# Shaping a helical minibinder against a nickel uptake protein

Our target was a Planctomycetota protein annotated as a nickel uptake substrate-specific transmembrane region. The sequence we used may be one domain of it.

Target sequence: MPMRILLCLMLIAPLAGCGGSDNDLQRVTGKITLDGQPLPDAFVVFAPKESGTTSYGRTDAEGVYEMMFSDDEKGAWVGENVVRISTGDVSMGSSAGAKEKVPAVYNVSSTLTADVAATGTNEFDFDLKSDAGRIVESDLARDGDESP

The site consisted mostly of loops. One ran from target K49 to T54, and another placed F69 and S70 ahead of three acidic residues, D71, D72 and E73. Target W77, S91 and M92 also lay in loops, while strands supplied F43 and Y56.

Facing all this was a minibinder of 67 residues with two helices.

Starting sequence: SVRKMARRLRRFARQIRRYIRRKRKEIKKIGSKKLRKKLRKKLRRKKIMYRYMYRYNLKRLLKAIAQ

Folding the sequences together gives this model.
């Protein structure tokens, strides 16, 4: 059985069918700074303002992140999202024992938003200030407060 | 919508179960006992994060249903 020819024929024929695309999940990237410096190892959460599921990301050494719906699927949902950014030791978003460097106005009581578009480029940069408010050691895993 | 939200949460749950199963298999094949322990610890931390995110999204779904 010729593997290359069979593979090509199977890919052409089966993929011609209707696979419903969920265009609502779009690639999202960006860069995060704190006081003008790249903020590495920060956990980023995009939560749709309307009822919906979340996406998450983690910044690299240069403060760059890409949103994931899961470890197997990239993206964040189309629409307005509330953005939460933290560096504290919460789950897998940061190193164990990491200190929270980001004021609560950017995580626990976040005012950050991103309007994810259905088409085009979705790049959202956040320039954070450490003096924007109190820094609270919060566990994003336990803090489900959605009060405005 | 509530239906869309529920569908997305089921998709998330299916994907995290698949990921965890795959990672367990990969770790089991590693010869180094020390490296296996390190990777199992990382996977446990990832499972905690996934549980948090699932519970958070479920809470939002239930709130939407109650309205």
């Amino acid at each position: 059985m010729p593997m290359r020819i069979l593979l090509c024929l199977m890919l052409i024929a089966p993929l011609a069918g209707c696979g419903g695309s969920d265009n609502d999940l779009q690639r999202v990237t960006g860069k995060i700074t704190l006081d003008g410096q790249p903020l590495p190892d920060a956990f980023v959460v995009f939560a749709p303002k309307e009822s919906g599921t979340t996406s998450y990301g983690r910044t690299d050494a240069e403060g760059v992140y890409e949103m994931m719906f899961s470890d197997d699927e990239k993206g964040a949902w189309v629409g307005e999202n509330v953005v939460r950014i933290s560096t504290g030791d919460v789950s897998m978003g940061s190193s164990a024992g990491a200190k929270e460097k980001v004021p609560a106005v950017y995580n626990v009581s976040s005012t950050l938003t991103a309007d994810v578009a259905a088409t085009g480029t979705n790049e959202f940069d956040f320039d954070l200030k450490s003096d924007a408010g109190r820094i609270v050691e919060s566990d994003l895993a336990r803090d489900g407060d959605e009060s405005p | 919508s509530v239906r869309k939200m529920a569908r997305r949460l089921r998709r998330f749950a299916r994907q995290i179960r698949r990921y965890i199963r795959r990672k367990r298999k990969e770790i089991k094949k590693i010869g180094s006992k020390k490296l296996r322990k390190k990777l199992r610890k990382k996977l446990r931390r990832k499972k905690i994060m996934y549980r948090y995110m699932y519970r958070y999204n479920l809470k939002r779904l239930l709130k939407a249903i109650a309205q």

We compared each mutant with the baseline, meaning the best design up to that point. All effects on binding were estimated from computed structures, and none has been tested in an experiment.

## Helix 2 near target D71

We began with K to I at position 46, which was predicted to be very harmful. In the baseline, this helix 2 lysine lay against target D71 and formed a salt bridge with it. With isoleucine, the binder could no longer be placed reliably on the target. A short, branched hydrocarbon has no charge to offer a carboxylate, so the missing salt bridge was a likely cause.

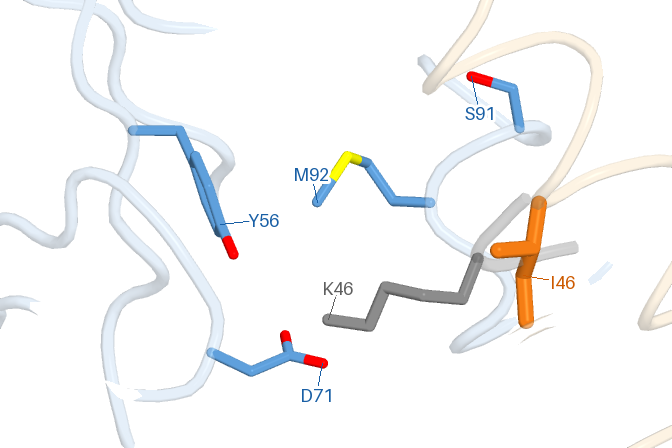
K to I at position 46, with the old side chain in gray, the new one in orange, and target Y56, D71, S91 and M92 in blue. These views use one predicted model apiece and draw its polar contacts as dashes; some don't hold up in repeat predictions, and the text doesn't count them.

Changing K to G at position 42 was also predicted to be severely harmful, and again no dependable pose emerged. Yet this lysine, about a turn earlier in helix 2, had no lasting contact with the target. Glycine makes a backbone flexible, so it may have loosened the helix that presented binder K46. The starting design remained our baseline.

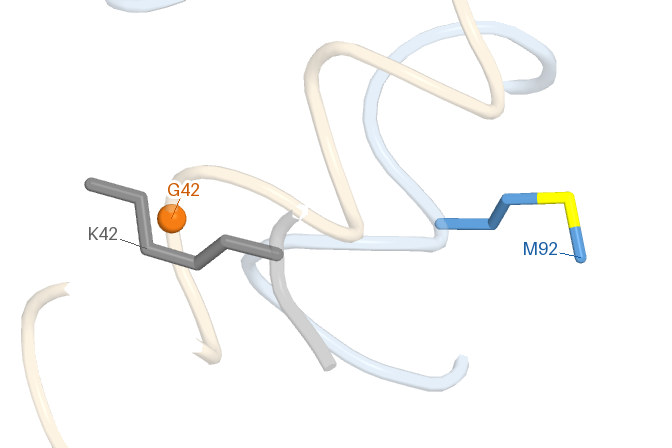
K to G at position 42, shown with target M92.

## Helix 1 along target T53, F69 and W77

Next came R to S at position 8, a change predicted to be helpful. The arginine had formed a salt bridge with target D24 and rested against target T53 and W77. Serine gave up the bridge, but stayed against T53 and W77 and hydrogen-bonded to both. Binder K4 also settled onto target W77, although a few contacts elsewhere disappeared, including that of binder M49 with target F43. A small hydroxyl apparently suited this spot better than a long, charged side chain. We carried S8 forward.

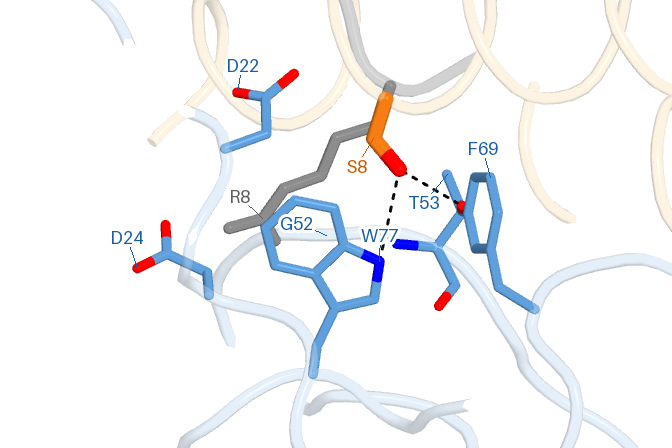
R to S at position 8, among target D22, D24, G52, T53, F69 and W77.

On that new baseline, K to R at position 4 was predicted to be harmless, with no real gain. Lysine had paired with target D24 and leaned on W77, whereas arginine only grazed target S51 and W77. Meanwhile, binder M49 regained target F43. Either these effects balanced or the lysine's contacts counted for little. We kept K4.

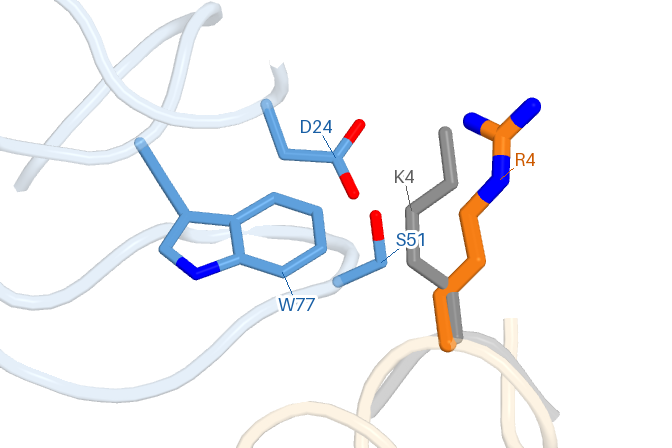
K to R at position 4, beside target D24, S51 and W77.

One mutant combined R to Y at position 11 with I to L at position 48, and the pair was predicted to be very harmful. On helix 1, tyrosine preserved the contact with target F69, but replaced arginine's salt bridges to target D22 and E73 with a hydrogen bond to E73. On helix 2, leucine lost isoleucine's faint touch on target S91. The binder also shifted, and its Q15 let go of target S70. Removing a positive charge beside acidic residues was a plausible cause, but neither change was tried alone. We kept neither.

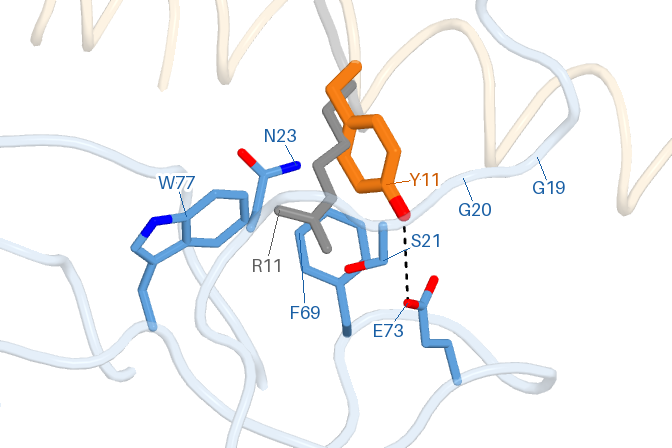
R to Y at position 11, with the old binder laid onto the new pose near target residues including F69, E73 and W77.

Back near the start of helix 1, S to H at position 8 was predicted to be harmful. Histidine lay against target G52, T53 and W77 without serine's hydrogen bonds. The pose moved, and binder K4 came off target W77. Both histidine and arginine had now ranked below serine, which suggested that this spot rewarded a side chain able to hydrogen-bond at close range. S8 stayed.

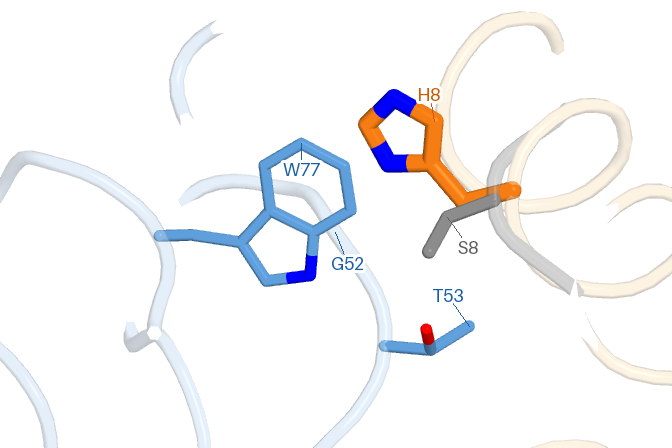
S to H at position 8, with the old binder overlaid on the new pose beside target G52, T53 and W77.

## Helix 2 across the strands and neighboring loops

We then changed M to L at position 53, and the prediction was that it helped. Both side chains rested on the ring of target Y56, so the visible differences lay elsewhere. Binder Y19 gained a hydrogen bond to target D71, while binder M49 picked up target F43 and a backbone-to-backbone hydrogen bond with target S91. Leucine is hydrophobic like methionine but less flexible, and it may have seated the helix better. The baseline now carried S8 and L53.

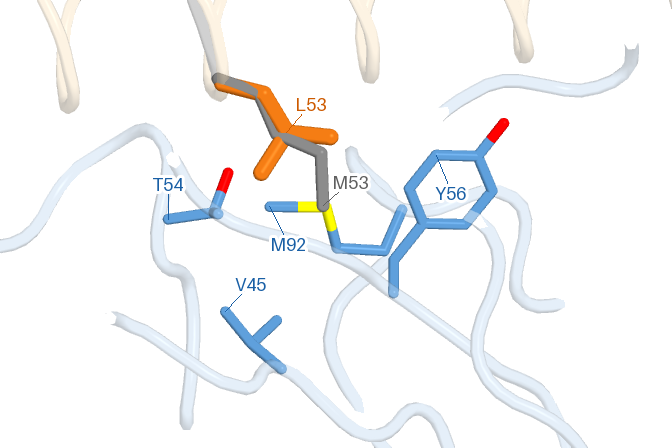
M to L at position 53, with target V45, T54, Y56 and M92.

For K to V at position 46, the predicted effect was strongly harmful. Valine made no stable contact with the target, so both the packing and the salt bridge with target D71 were gone. New contacts between binder Y50 and target Y56 did not make up for that. Two branched hydrophobic residues had now fared badly here, pointing to a need for lysine's reach and charge. We retained K46.

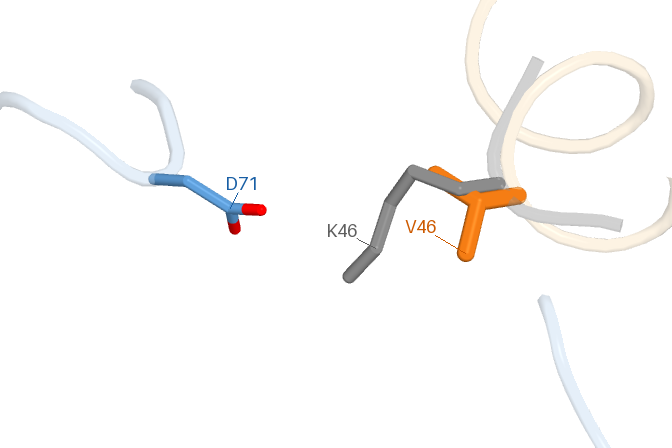
K to V at position 46, shown with target D71.

Changing Y to F at position 56 of the binder was predicted to be harmless. The ring still sat against target A47 and T54, though it lost target D145, and binder Y52 gained a contact with target S91. The hydroxyl seemed dispensable in this baseline, but removing it brought no advantage, so tyrosine stayed.

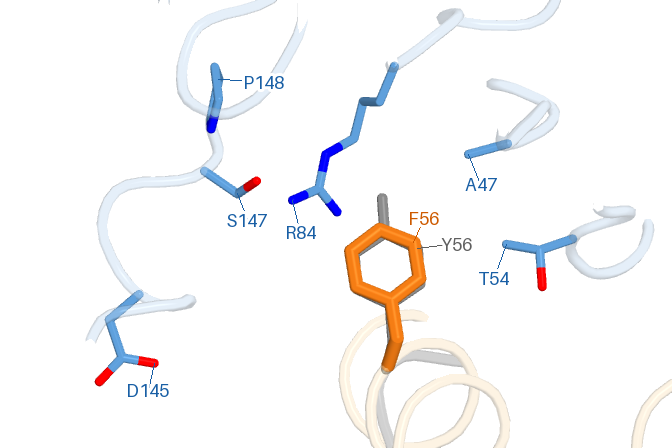
Y to F at binder position 56, among target A47, T54, R84, D145, S147 and P148.

Near the end of helix 2, A to K at position 64 was predicted to be neutral. Alanine had no persistent partner, and lysine merely brushed target K49 and E50. A glancing approach to one positive and one negative residue probably offered little net attraction. The baseline was unchanged.

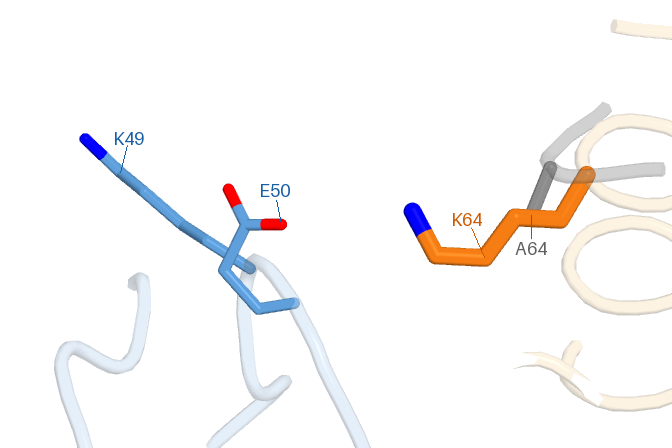
A to K at position 64, near target K49 and E50.

## Helix 1 against target F69 and S70

Our next mutant, Q to N at position 15, was predicted to be very harmful. Glutamine had lain across target F69 and S70 while hydrogen-bonding to S70 and E73. Of these contacts, asparagine retained only the bond to E73. The two residues share an amide group, but asparagine is one methylene shorter, so reach was probably what mattered. We kept Q15.

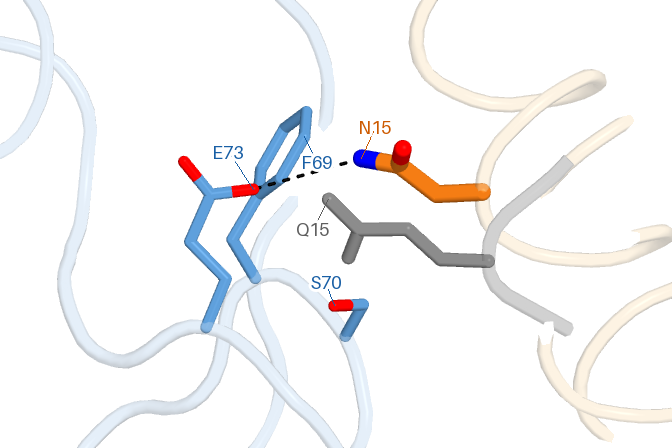
Q to N at position 15, with target F69, S70 and E73.

A turn away, F to Y at position 12 was likewise predicted to do great harm. Both rings rested against target F69, so that contact did not explain the result. Farther off, binder S1, K4 and S8 lost interactions with target S51, W77 and T53, respectively, while binder L9 and Y50 gained others. Perhaps the added hydroxyl was hard to accommodate and disturbed the seating of helix 1. Phenylalanine stayed.

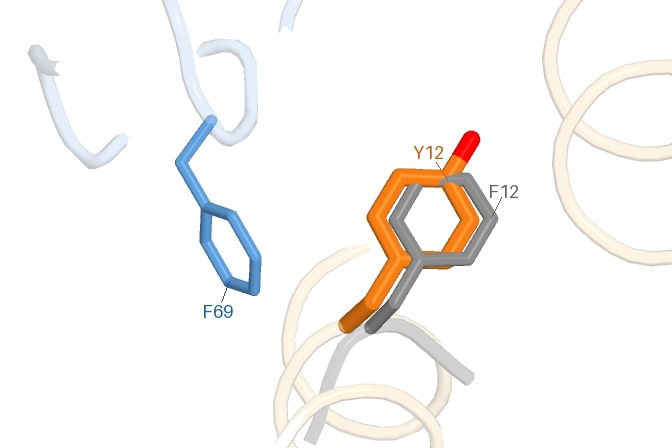
F to Y at position 12, beside target F69.

## The margins of the interface

We then paired I to A at position 16 with A to K at position 64, and together they were predicted to be helpful. Position 16, on helix 1, had no regular target contact with either side chain, and K64 again only skimmed target K49 and E50. Elsewhere, binder L9 met target T53, and binder Y56 lost its contact with target A47 but gained a hydrogen bond to target R84.

K64 alone had been neutral on the same baseline, so the benefit seemed to require A16, by itself or together with K64. Alanine favors helices and takes up less room, which may have let the binder settle differently, but its own contacts offered no explanation. Both changes entered the baseline.

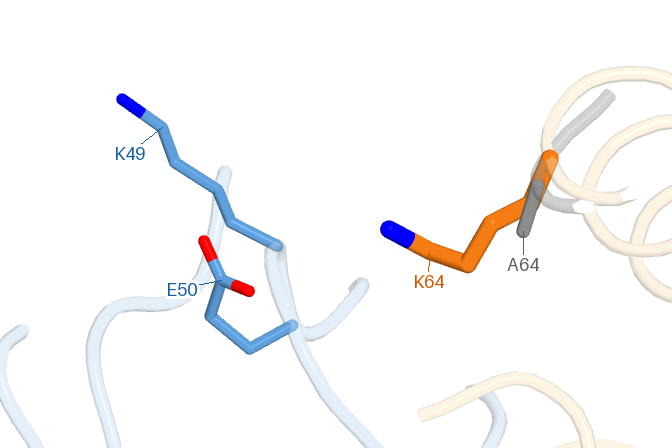
A to K at position 64 in the double mutant, with target K49 and E50.

Reversing a charge, with K to D at position 59, was predicted to be harmless. Neither side chain held a contact with the target from this spot on helix 2, which probably explained the indifference. With nothing gained, we left K59 in place.

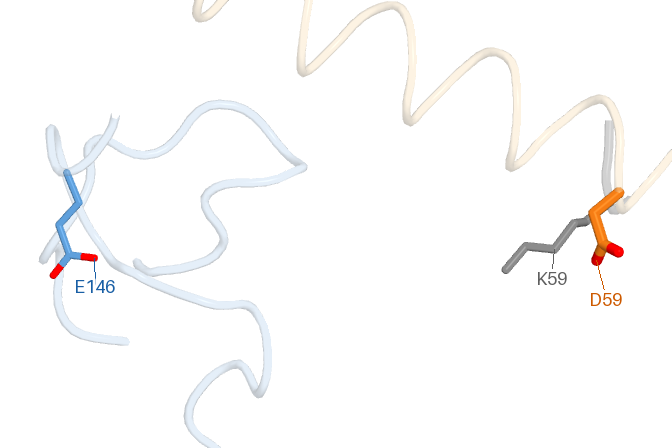
K to D at position 59, shown with target E146.

## The acidic loop and the target's C-terminal end

Another mutant joined Q to K at position 15 with Y to I at position 56, a combination predicted to be very harmful. Lysine formed a salt bridge with target E73 but gave up glutamine's contacts with target F69 and S70. Isoleucine touched target V45, abandoning tyrosine's packing against target T54 and P148 and its hydrogen bond to R84. Binder K4 and S8 also lost interactions with target W77. The losses at position 15 echoed the asparagine mutant, though we could not separate them from the removal of the aromatic ring. Neither change was kept.

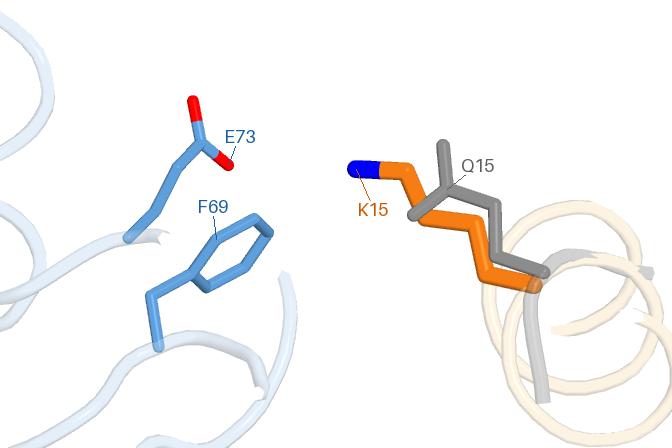
Q to K at position 15, with the old binder laid onto the new pose beside target F69 and E73.

Making Y to F at position 52 together with K to R at position 59 was predicted to be harmless. On helix 2, Y52 had lain against target S91, M92 and P148 and hydrogen-bonded to the backbone of S147 and P148. Phenylalanine kept only S91 and added target A141, which the new arginine also touched lightly. The bonds to the target's tail may have been worth little, as chain ends are often mobile, although compensation by the arginine was possible. The baseline stood.

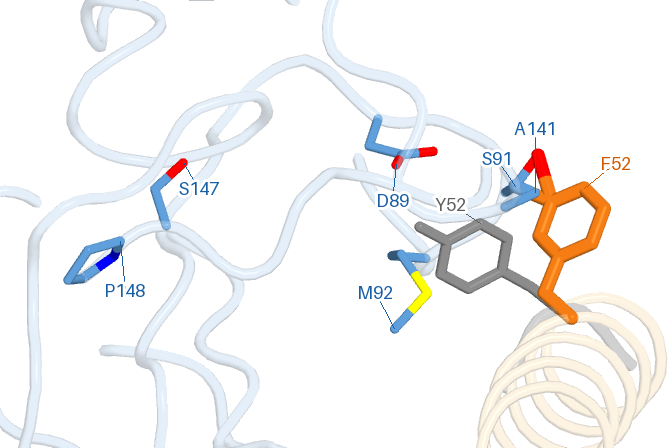
Y to F at position 52, among target D89, S91, M92, A141, S147 and P148.

## The interface as a whole

The best design carried R to S at position 8, I to A at position 16, M to L at position 53 and A to K at position 64. In predicted binding, it ranked far above the start.

Final sequence: SVRKMARSLRRFARQARRYIRRKRKEIKKIGSKKLRKKLRKKLRRKKIMYRYLYRYNLKRLLKKIAQ

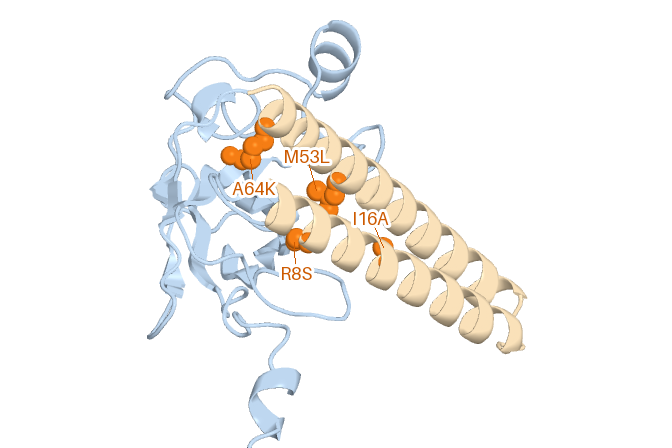
The whole final complex, with the target in pale blue, the binder in pale orange, and side chains that differ from the start as orange spheres.

So what did this target want? On binder helix 1, the predictions favored a small hydrogen-bonding serine at position 8, against target T53 and W77. They favored phenylalanine at 12, on target F69, and glutamine at 15, long enough to engage target F69, S70 and E73 together. Arginine at 11, paired with target E73, also looked worth keeping, though that evidence came from a double mutant.

On helix 2, they favored lysine at 46, opposite target D71, and leucine at 53, against target Y56. Either tyrosine or phenylalanine was tolerated at binder positions 52 and 56. Binder Y19, R22 and Y50 met the acidic loop, M49 covered target F43, Y56 and M92, and N57 hydrogen-bonded to target T54, but none of these was varied. At the margins, alanine at 16 was favored alongside lysine at 64, and position 59 accepted either charge.

The predictions argued against bulk at binder position 8, an added hydroxyl at 12, a shorter amide at 15, branched hydrophobic residues at 46, and glycine at 42, even though the lysine it replaced had no lasting hold on the target.